Changing a nanobody against the kinase RsbW

The target was RsbW, a serine/threonine-protein kinase from Nocardioides scoriae. Its site was a mostly helical surface with charged and hydrophobic parts, and the binder was a nanobody of 117 residues. All structures and verdicts on binding came from computation, and none was tested by experiment.

Target sequence: MTSTSVVTPEGPTVSNRPDVELRLPAESAYVAVLRMTTAGLAARLDFTLDDIEDLRMAVGEACALVLEHASARGDLRASFDLSDGSIRVSISADSEPGSEPDSDSFGWQVLTALTSDVRTHREGALLWVSFTVRSSITA

Starting nanobody: EVQLVESGGGLVQTGGSLRLSCTASGSISRFYIMGWYRQVPGTQYELVAGIKGSGTPFYEDSVKGRFTISRDNAKNTLYLQMNSLKPEDTGMYYCAGIDGETNDKSWGQGTQVTVSS

Co-folded model of the target and the binder:
């Protein structure tokens, strides 16, 4: 008996889904969990220790940016998309209406210097920051 | 808590050079990144140059080739050598660091750099 002999086509409604997704309380105490998870995911990529440190710091700065105006009792969310030699990270939190990440801050400047394709936007109540880190080995 | 104090700012003519120093009250090896930031009058703060704990530097495009950042962990000092200065480089220059374990940020008081035409 073959448990995989039947294949059902998937419908077109499923689009991009992150490789890993976390949902945590929107509190700075949980940022360490995201940084540890990020380091663990980087081990699946050909990243140097310096690349991993840059990634950890970028996650910390992105978290700080979205948490600045986070709603009480909201969520901190992270999505990770792994590719050969790179990772795209998206960090979001439920935010107060009308708030924006401080894109002129010290943390923003560091984030843009150490990563690539940094973006922010608002989707309903979610405010998010995303960025890409590429391995210095496979470049 | 590590305190940062900048020095070496001043008035210089276009094309001149200055060397900024940032001395820390404790070990700078704790910082994953240190950097120099400036506020040019009428603008926001901008990163000028940074250096990772590994020693790898990075620069804003407008200063690349003219400025050199370095750090001396034994002396707990960060440096910025600024050559071929332009009036656009005029501003208050701040030393900063980010603790790699806590993400806490440290800032100095700033040192003024003025480049005359």
């Amino acid at each position: 008996m073959t448990s995989t002999s039947v294949v059902t086509p998937e419908g077109p409604t499923v689009s991009n889904r992150p490789d890993v997704e976390l949902r945590l309380p929107a509190e700075s105490a949980y940022v360490a969990v995201l940084r540890m998870t990020t380091a663990g995911l980087a081990a699946r990529l050909d990243f140097t220790l310096d690349d991993i440190e840059d990634l950890r710091m970028a996650v910390g700065e992105a978290c700080a940016l979205v948490l600045e105006h986070a709603s009480a009792r909201g969520d901190l969310r992270a999505s990770f998309d792994l590719s050969d030699g790179s990772i795209r990270v998206s960090i979001s939190a439920d935010s107060e209406p009308g708030s924006e990440p401080d894109s002129d801050s010290f943390g923003w400047q560091v984030l843009t210097a150490l990563t690539s394709d940094v973006r922010t936007h608002r989707e309903g109540a979610l405010l998010w920051v995303s960025f890409t880190v590429r391995s210095s080995i496979t470049a | 808590e590590v305190q940062l104090v900048e020095s070496g700012g001043g008035l210089v003519q276009t094309g001149g050079s200055l060397r900024l120093s940032c001395t820390a009250s404790g070990s700078i090896s704790r910082f994953y990144i240190m950097g120099w930031y400036r506020q040019v009058p009428g603008t926001q703060y901008e990163l000028v140059a940074g250096i990772k704990g590994s020693g790898t530097p990075f620069y804003e495009d407008s200063v690349k080739g003219r400025f050199t950042i370095s750090r001396d962990n034994a002396k707990n000092t960060l440096y910025l050598q600024m050559n071929s200065l332009k009036p656009e480089d005029t501003g208050m220059y701040y030393c900063a660091g980010i603790d790699g374990e806590t993400n806490d940020k440290s800032w100095g008081q700033g040192t003024q750099v003025t480049v005359s035409s």

Numbering ran sequentially along each chain, without an antibody scheme. The target's Met57, Phe106, Val110 and Ala113 offered hydrophobic surface, covered by the binder's Tyr32 and Ile33 in the CDR1 loop, Phe58 in CDR2, Ala96 and Ile98 in CDR3, and Tyr37 in the framework. The target's Arg35, Asp50, Asp54, Arg56 and Glu61 supplied charged partners for CDR2 and CDR3.

Given I98Y, the first candidate, the model expected diminished binding. Tyrosine lay against the same target residues as isoleucine had, Met57, Phe106 and Val110, but hydrogen bonds from binder Gly100 to target Arg56 and from binder Asn103 to target Glu61 disappeared. The larger ring may have nudged the rest of CDR3 out of place. The change was dropped.

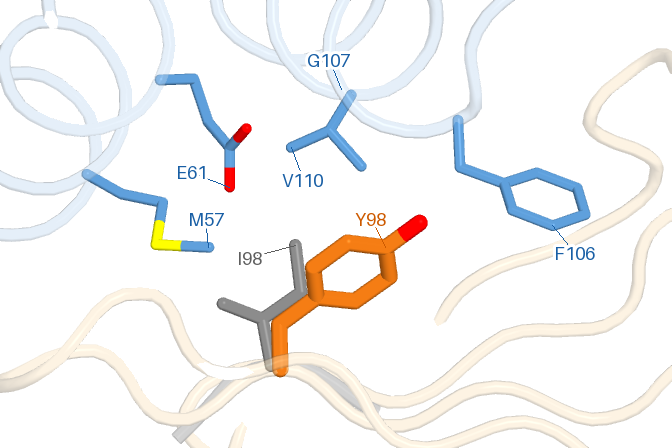
I98Y near target Met57, Phe106 and Val110, with the old side chain gray, the new one orange and target residues blue. The close-ups each come from a single predicted structure, whose polar contacts are dashed; a bond that most other predictions lack is treated as absent in the text.

The binder was next changed by G100A/K105E, and predicted binding was impaired. The backbone hydrogen bond at position 100 moved from target Arg56 to Arg35. Glu105 touched target Phe106 and bonded to the backbone of target Gly107, but gave up lysine's salt bridge to Glu61. Placing one acid near another was a plausible cost, though the two changes were not separated. Neither was kept.

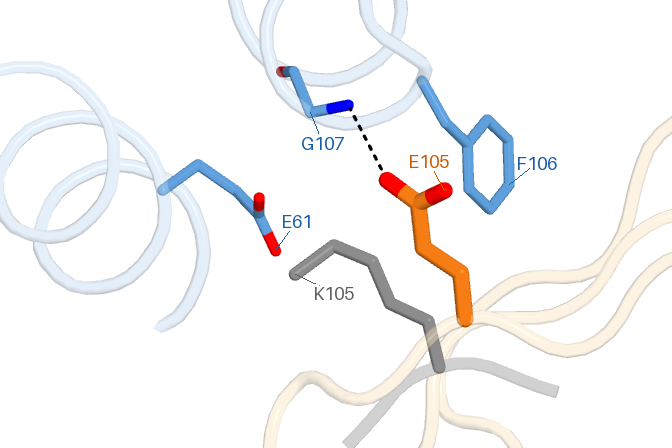
K105E beside target Glu61, Phe106 and Gly107.

Upon K52G, the complex was predicted to form far less readily. Lys52 in CDR2 had made salt bridges with target Asp50 and Asp54, and without it the nanobody could not be placed reliably on the target. This suggested that its positive charge anchored the loop, although glycine's flexibility may also have mattered. Lysine stayed.

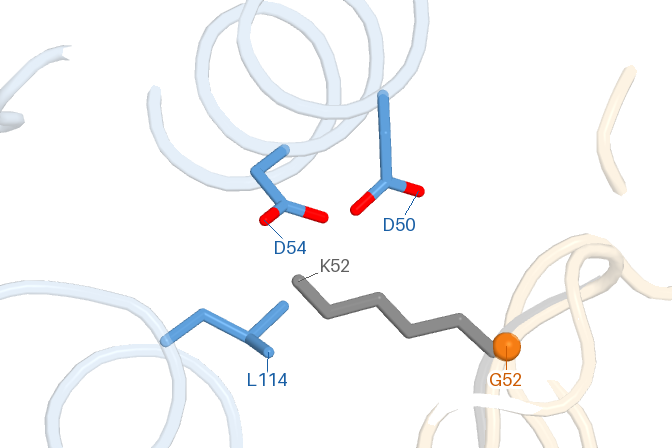
K52G laid onto the earlier design's pose, with target Asp50, Asp54 and Leu114.

The I98K candidate was expected to bind more weakly than the best design so far, still the starting one. Lysine gained a salt bridge to target Glu61 but abandoned isoleucine's hydrophobic contacts, while binder Asn103 lost its hold on target Arg35, Gly60 and Glu61. The new charge pair apparently could not repay those losses, and the candidate was set aside.

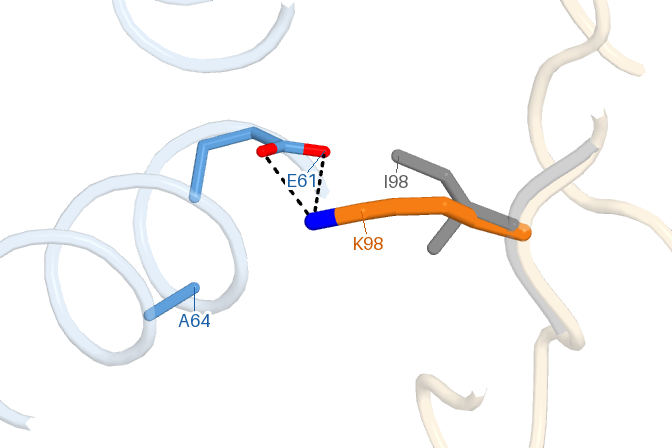
I98K with target Glu61 and Ala64, the old binder laid onto the new pose.

Given I33L/F58K, the model expected essentially unaltered binding. Leucine preserved the contact with target Val110, and Lys58 replaced the ring's packing against target Ala113 with a hydrogen bond to its backbone. Binder Gln44 also gained a hydrogen bond to target Asp104. The exchange looked roughly even, and the starting design stood.

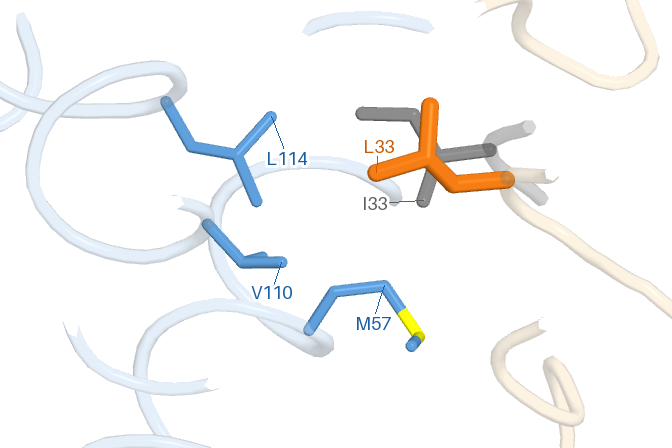
I33L beside target Met57, Val110 and Leu114.

The binder was then changed by S54N, which enhanced predicted binding. Serine in CDR2 had only grazed target Asp50, whereas the longer asparagine rested against it and made a hydrogen bond, as an amide readily does with a carboxylate. In CDR3, Glu101 gained a salt bridge to target Arg56 while Gly100 lost its backbone bond to that residue, so the benefit may not have been purely local. S54N was carried forward.

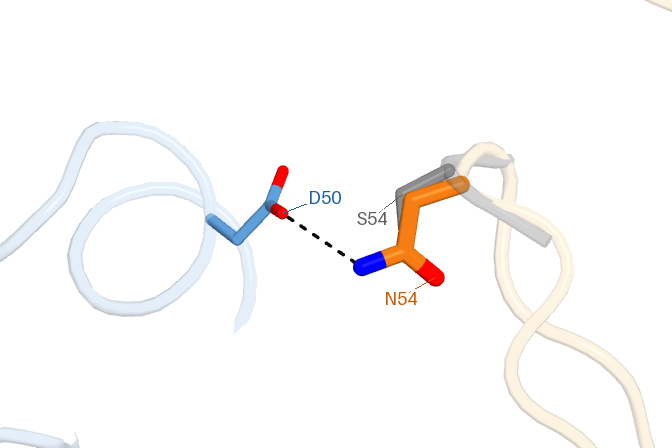
S54N beside target Asp50.

Upon G100L/N103G, the modelled complex formed far less readily, and the pair was discarded. Binder Asn103 had hydrogen-bonded to target Arg35, Glu61 and the Met57 backbone while lying against Gly60, and glycine retained only a faint touch on Arg35. Leu100 exchanged a backbone bond to Arg35 for contact with target Glu53. Losing this polar network probably explained much of the drop, but both changes took part in that loss.

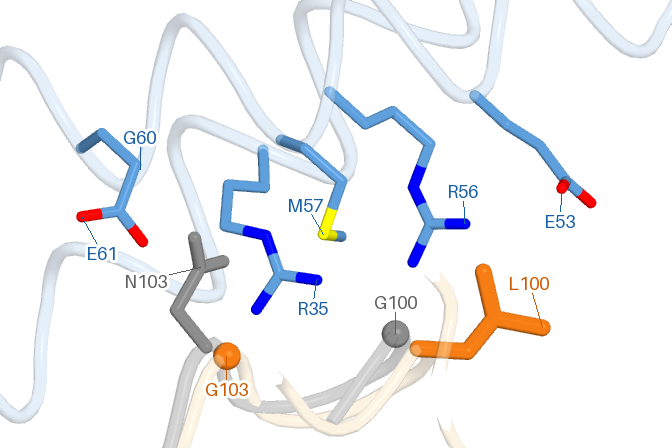
G100L/N103G among target Arg35, Glu53, Met57, Gly60 and Glu61.

The G100A/E101L candidate was predicted to bind more weakly than the best design so far and was not kept. Both positions still bonded to target Arg35 through their backbones, but leucine could not replace glutamate's salt bridge to target Arg56. Binder Asn103 also lost its bond to the target's Met57 backbone, hinting at a shift in the loop.

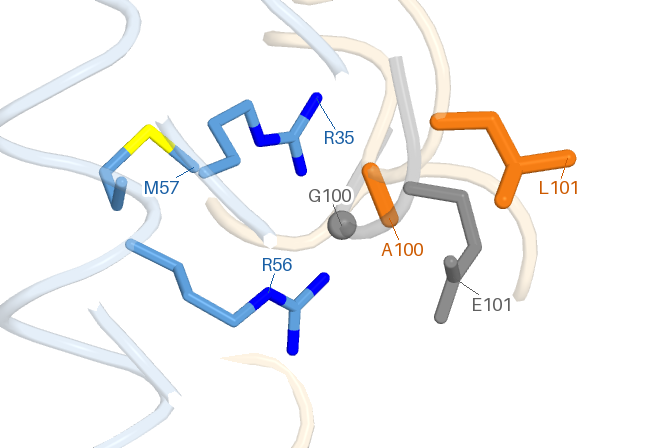
G100A/E101L near target Arg35, Arg56 and Met57.

Given G100I alone, the model expected diminished binding. The backbone bond to target Arg35 survived, and the differences lay elsewhere: binder Ile33 gained contact with target Leu114, while binder Lys52 and Trp107 lost packing against target Asp54 and Phe106, respectively. A branched side chain may have restricted CDR3 and altered how the nanobody sat. Glycine was retained.

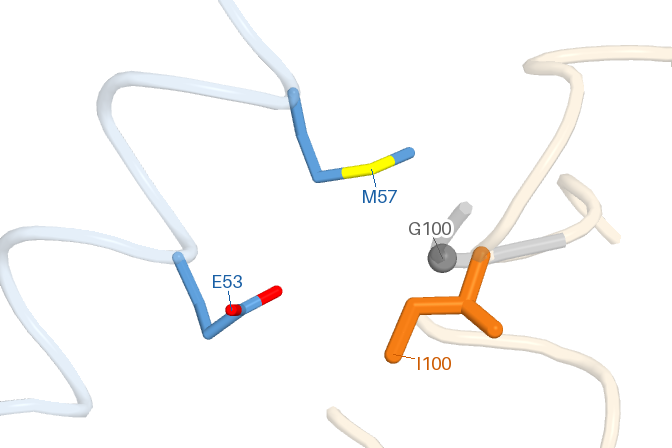
G100I near target Glu53 and Met57.

Changing the binder by D99I/T102Y impaired computed binding. The original CDR3 residues had merely brushed target Met57 and Arg35. Ile99 found no lasting partner, and Tyr102 only skimmed target Ser28, Ala29 and Arg35, while binder Tyr45 gained contact with target Asp104. These contacts did not explain the decline, and both changes were dropped.

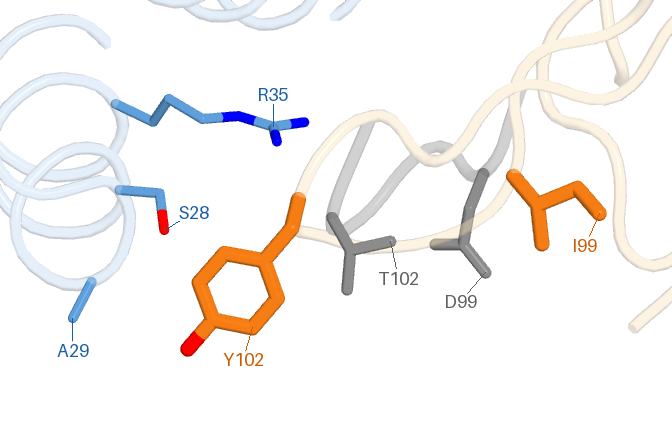
D99I/T102Y with target Ser28, Ala29 and Arg35.

Upon I33Q/F58Y, the complex was predicted to form much less readily. Tyr58 kept the contact with target Ala113, while Gln33 lay against target Phe106 instead of lightly touching Met57 and Leu114. Binder Glu101 lost its salt bridge, and binder Lys52 its packing on target Asp54. A polar amide on hydrophobic surface was a likely liability, though the tyrosine could not be cleared of blame. Neither change was kept.

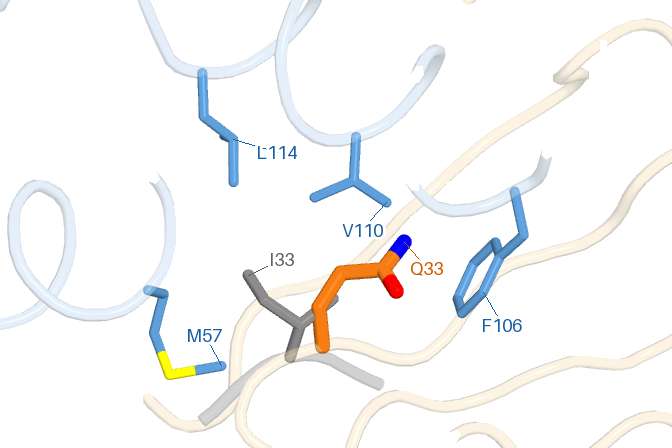
I33Q among target Met57, Phe106, Val110 and Leu114.

The Y32L/G100K candidate was expected to show weaker binding than the best design so far. Leu32 still touched target Glu53 and Met57 but lost tyrosine's packing and hydrogen bond with target Asp54. Lys100 kept the backbone bond to target Arg35. Either the missing tyrosine or the loss of glycine could have been responsible, and the pair was set aside.

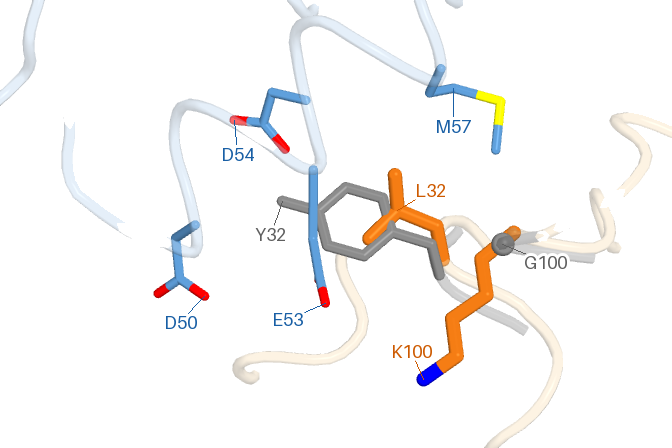
Y32L/G100K near target Glu53, Asp54 and Met57.

Given K105D, the model expected greatly diminished binding, and the change was rejected. Aspartate stayed against target Phe106 but lost the salt bridge to target Glu61, and the bridge between binder Glu101 and target Arg56 went too. This single change supported what the K105E pair had suggested, that negative charge was poorly suited to a position facing Glu61.

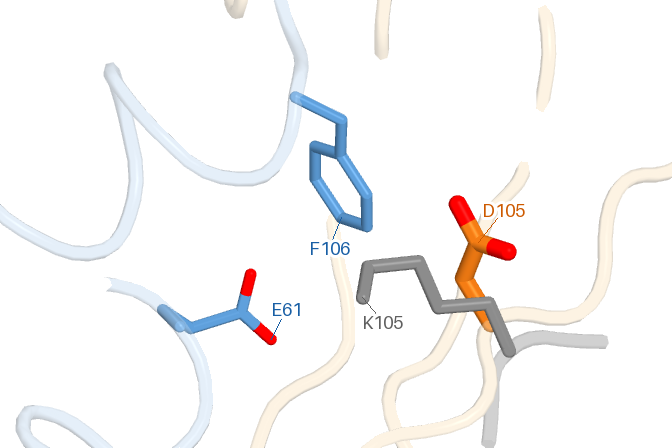
K105D beside target Glu61 and Phe106.

The binder was changed by T102Q/N103W, and a large predicted impairment followed. Gln102 made no stable contact. Trp103 spread over target Val31, Arg35, Gly60, Glu61 and Ala64 and still hydrogen-bonded to Glu61, but lacked asparagine's bonds to Arg35 and the Met57 backbone. Broader contact seemed a poor substitute for well-placed polar groups, although tryptophan was not tested alone. Both changes were dropped.

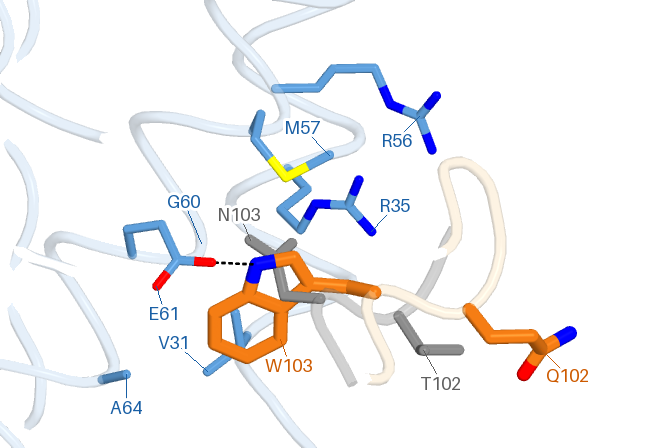
T102Q/N103W among target Val31, Arg35, Gly60, Glu61 and Ala64.

Upon G53L, the modelled complex formed more readily. Neither glycine nor leucine made lasting contact with the target, so the contacts offered no explanation. Leucine may have stiffened CDR2 between binder Lys52 and Asn54, both of which faced target aspartates. G53L joined S54N in the best design so far.

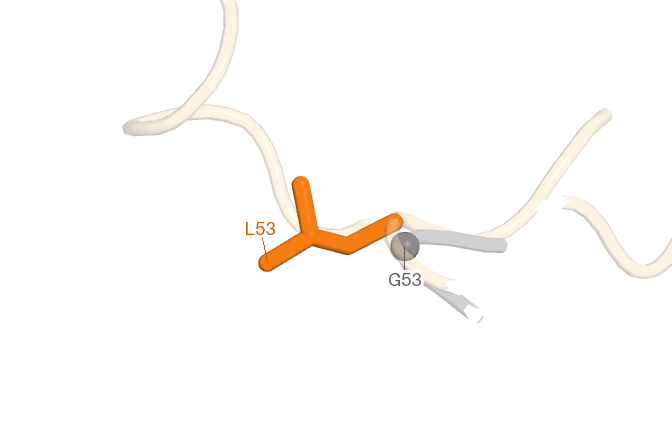
G53L, with no target residue near enough to be drawn.

The D99S/K105H candidate was predicted to bind more strongly than the best design so far, and both changes were carried forward. Ser99, like aspartate, only grazed target Met57. His105 replaced the salt bridge to target Glu61 with a hydrogen bond and lay against both Glu61 and Phe106, while binder Glu101 lost its bridge to target Arg56. A polar ring plausibly suited this boundary between an acid and an aromatic residue, but removing the charge at position 99 may also have helped.

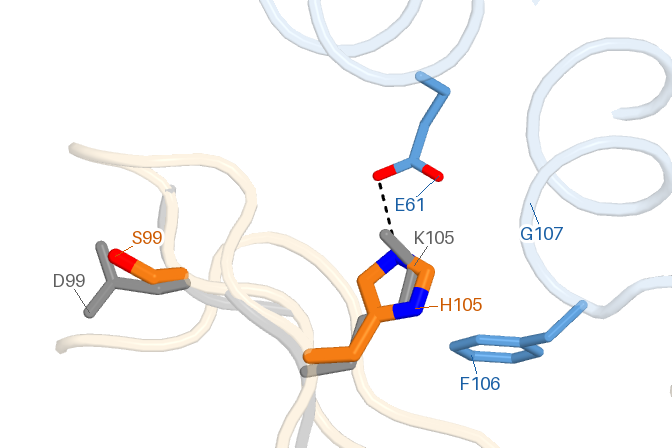
D99S/K105H with target Glu61, Phe106 and Gly107.

Given I33V, the model expected binding to stay about the same. The smaller valine still reached target Val110, and binder Lys52 gained packing against target Asp54 and Leu114 without a net benefit. Isoleucine was retained.

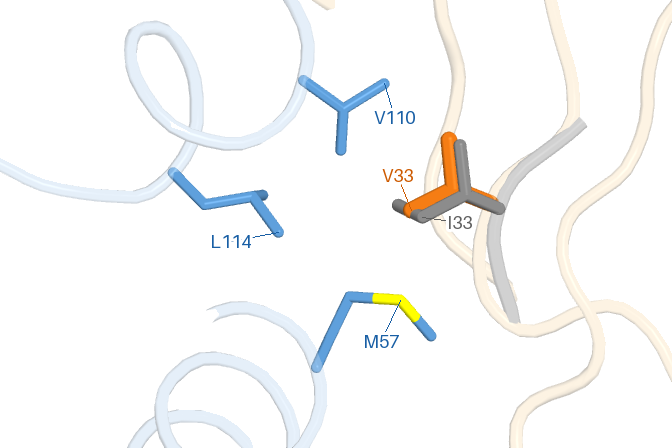
I33V beside target Met57, Val110 and Leu114.

The best design overall carried G53L/S54N/D99S/K105H. It was predicted to bind far better than the starting nanobody, with a confidently modelled interface.

Final nanobody: EVQLVESGGGLVQTGGSLRLSCTASGSISRFYIMGWYRQVPGTQYELVAGIKLNGTPFYEDSVKGRFTISRDNAKNTLYLQMNSLKPEDTGMYYCAGISGETNDHSWGQGTQVTVSS

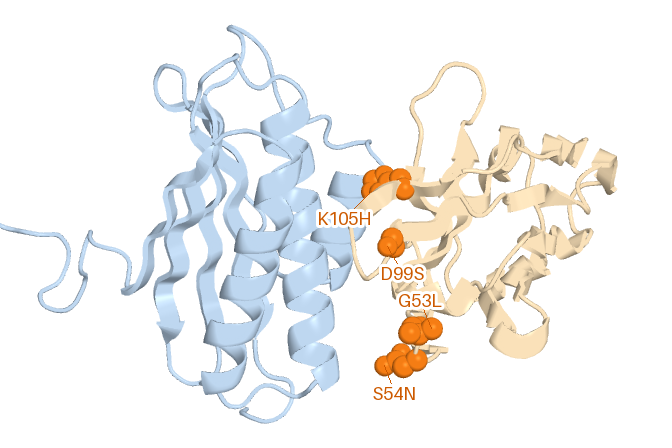
The whole final complex, with the target pale blue, the binder pale orange and side chains that differ from the start as orange spheres.

Taken together, the predictions favored a binder that covered the target's Met57, Phe106 and Val110 with compact hydrophobic side chains. Isoleucine served better than tyrosine or lysine at binder position 98, and position 33 accepted isoleucine, valine or, in a paired change, leucine. The binder's Tyr37, Leu47, Ala96 and Trp107 also surrounded target Phe106, though none was varied.

At the target's Asp50 and Asp54, the predictions favored positive charge and hydrogen-bond donors, supplied by binder Lys52, Asn54 and Tyr32, with Leu53 apparently helping indirectly. In CDR3 they favored glycine at 100, asparagine at 103 to link target Arg35 and Glu61, and a partner for Glu61 at 105, best of all histidine together with Ser99. Designs fared worst in the predictions when they removed Lys52, put aspartate at 105, or carried paired changes that replaced Asn103 or made position 33 polar.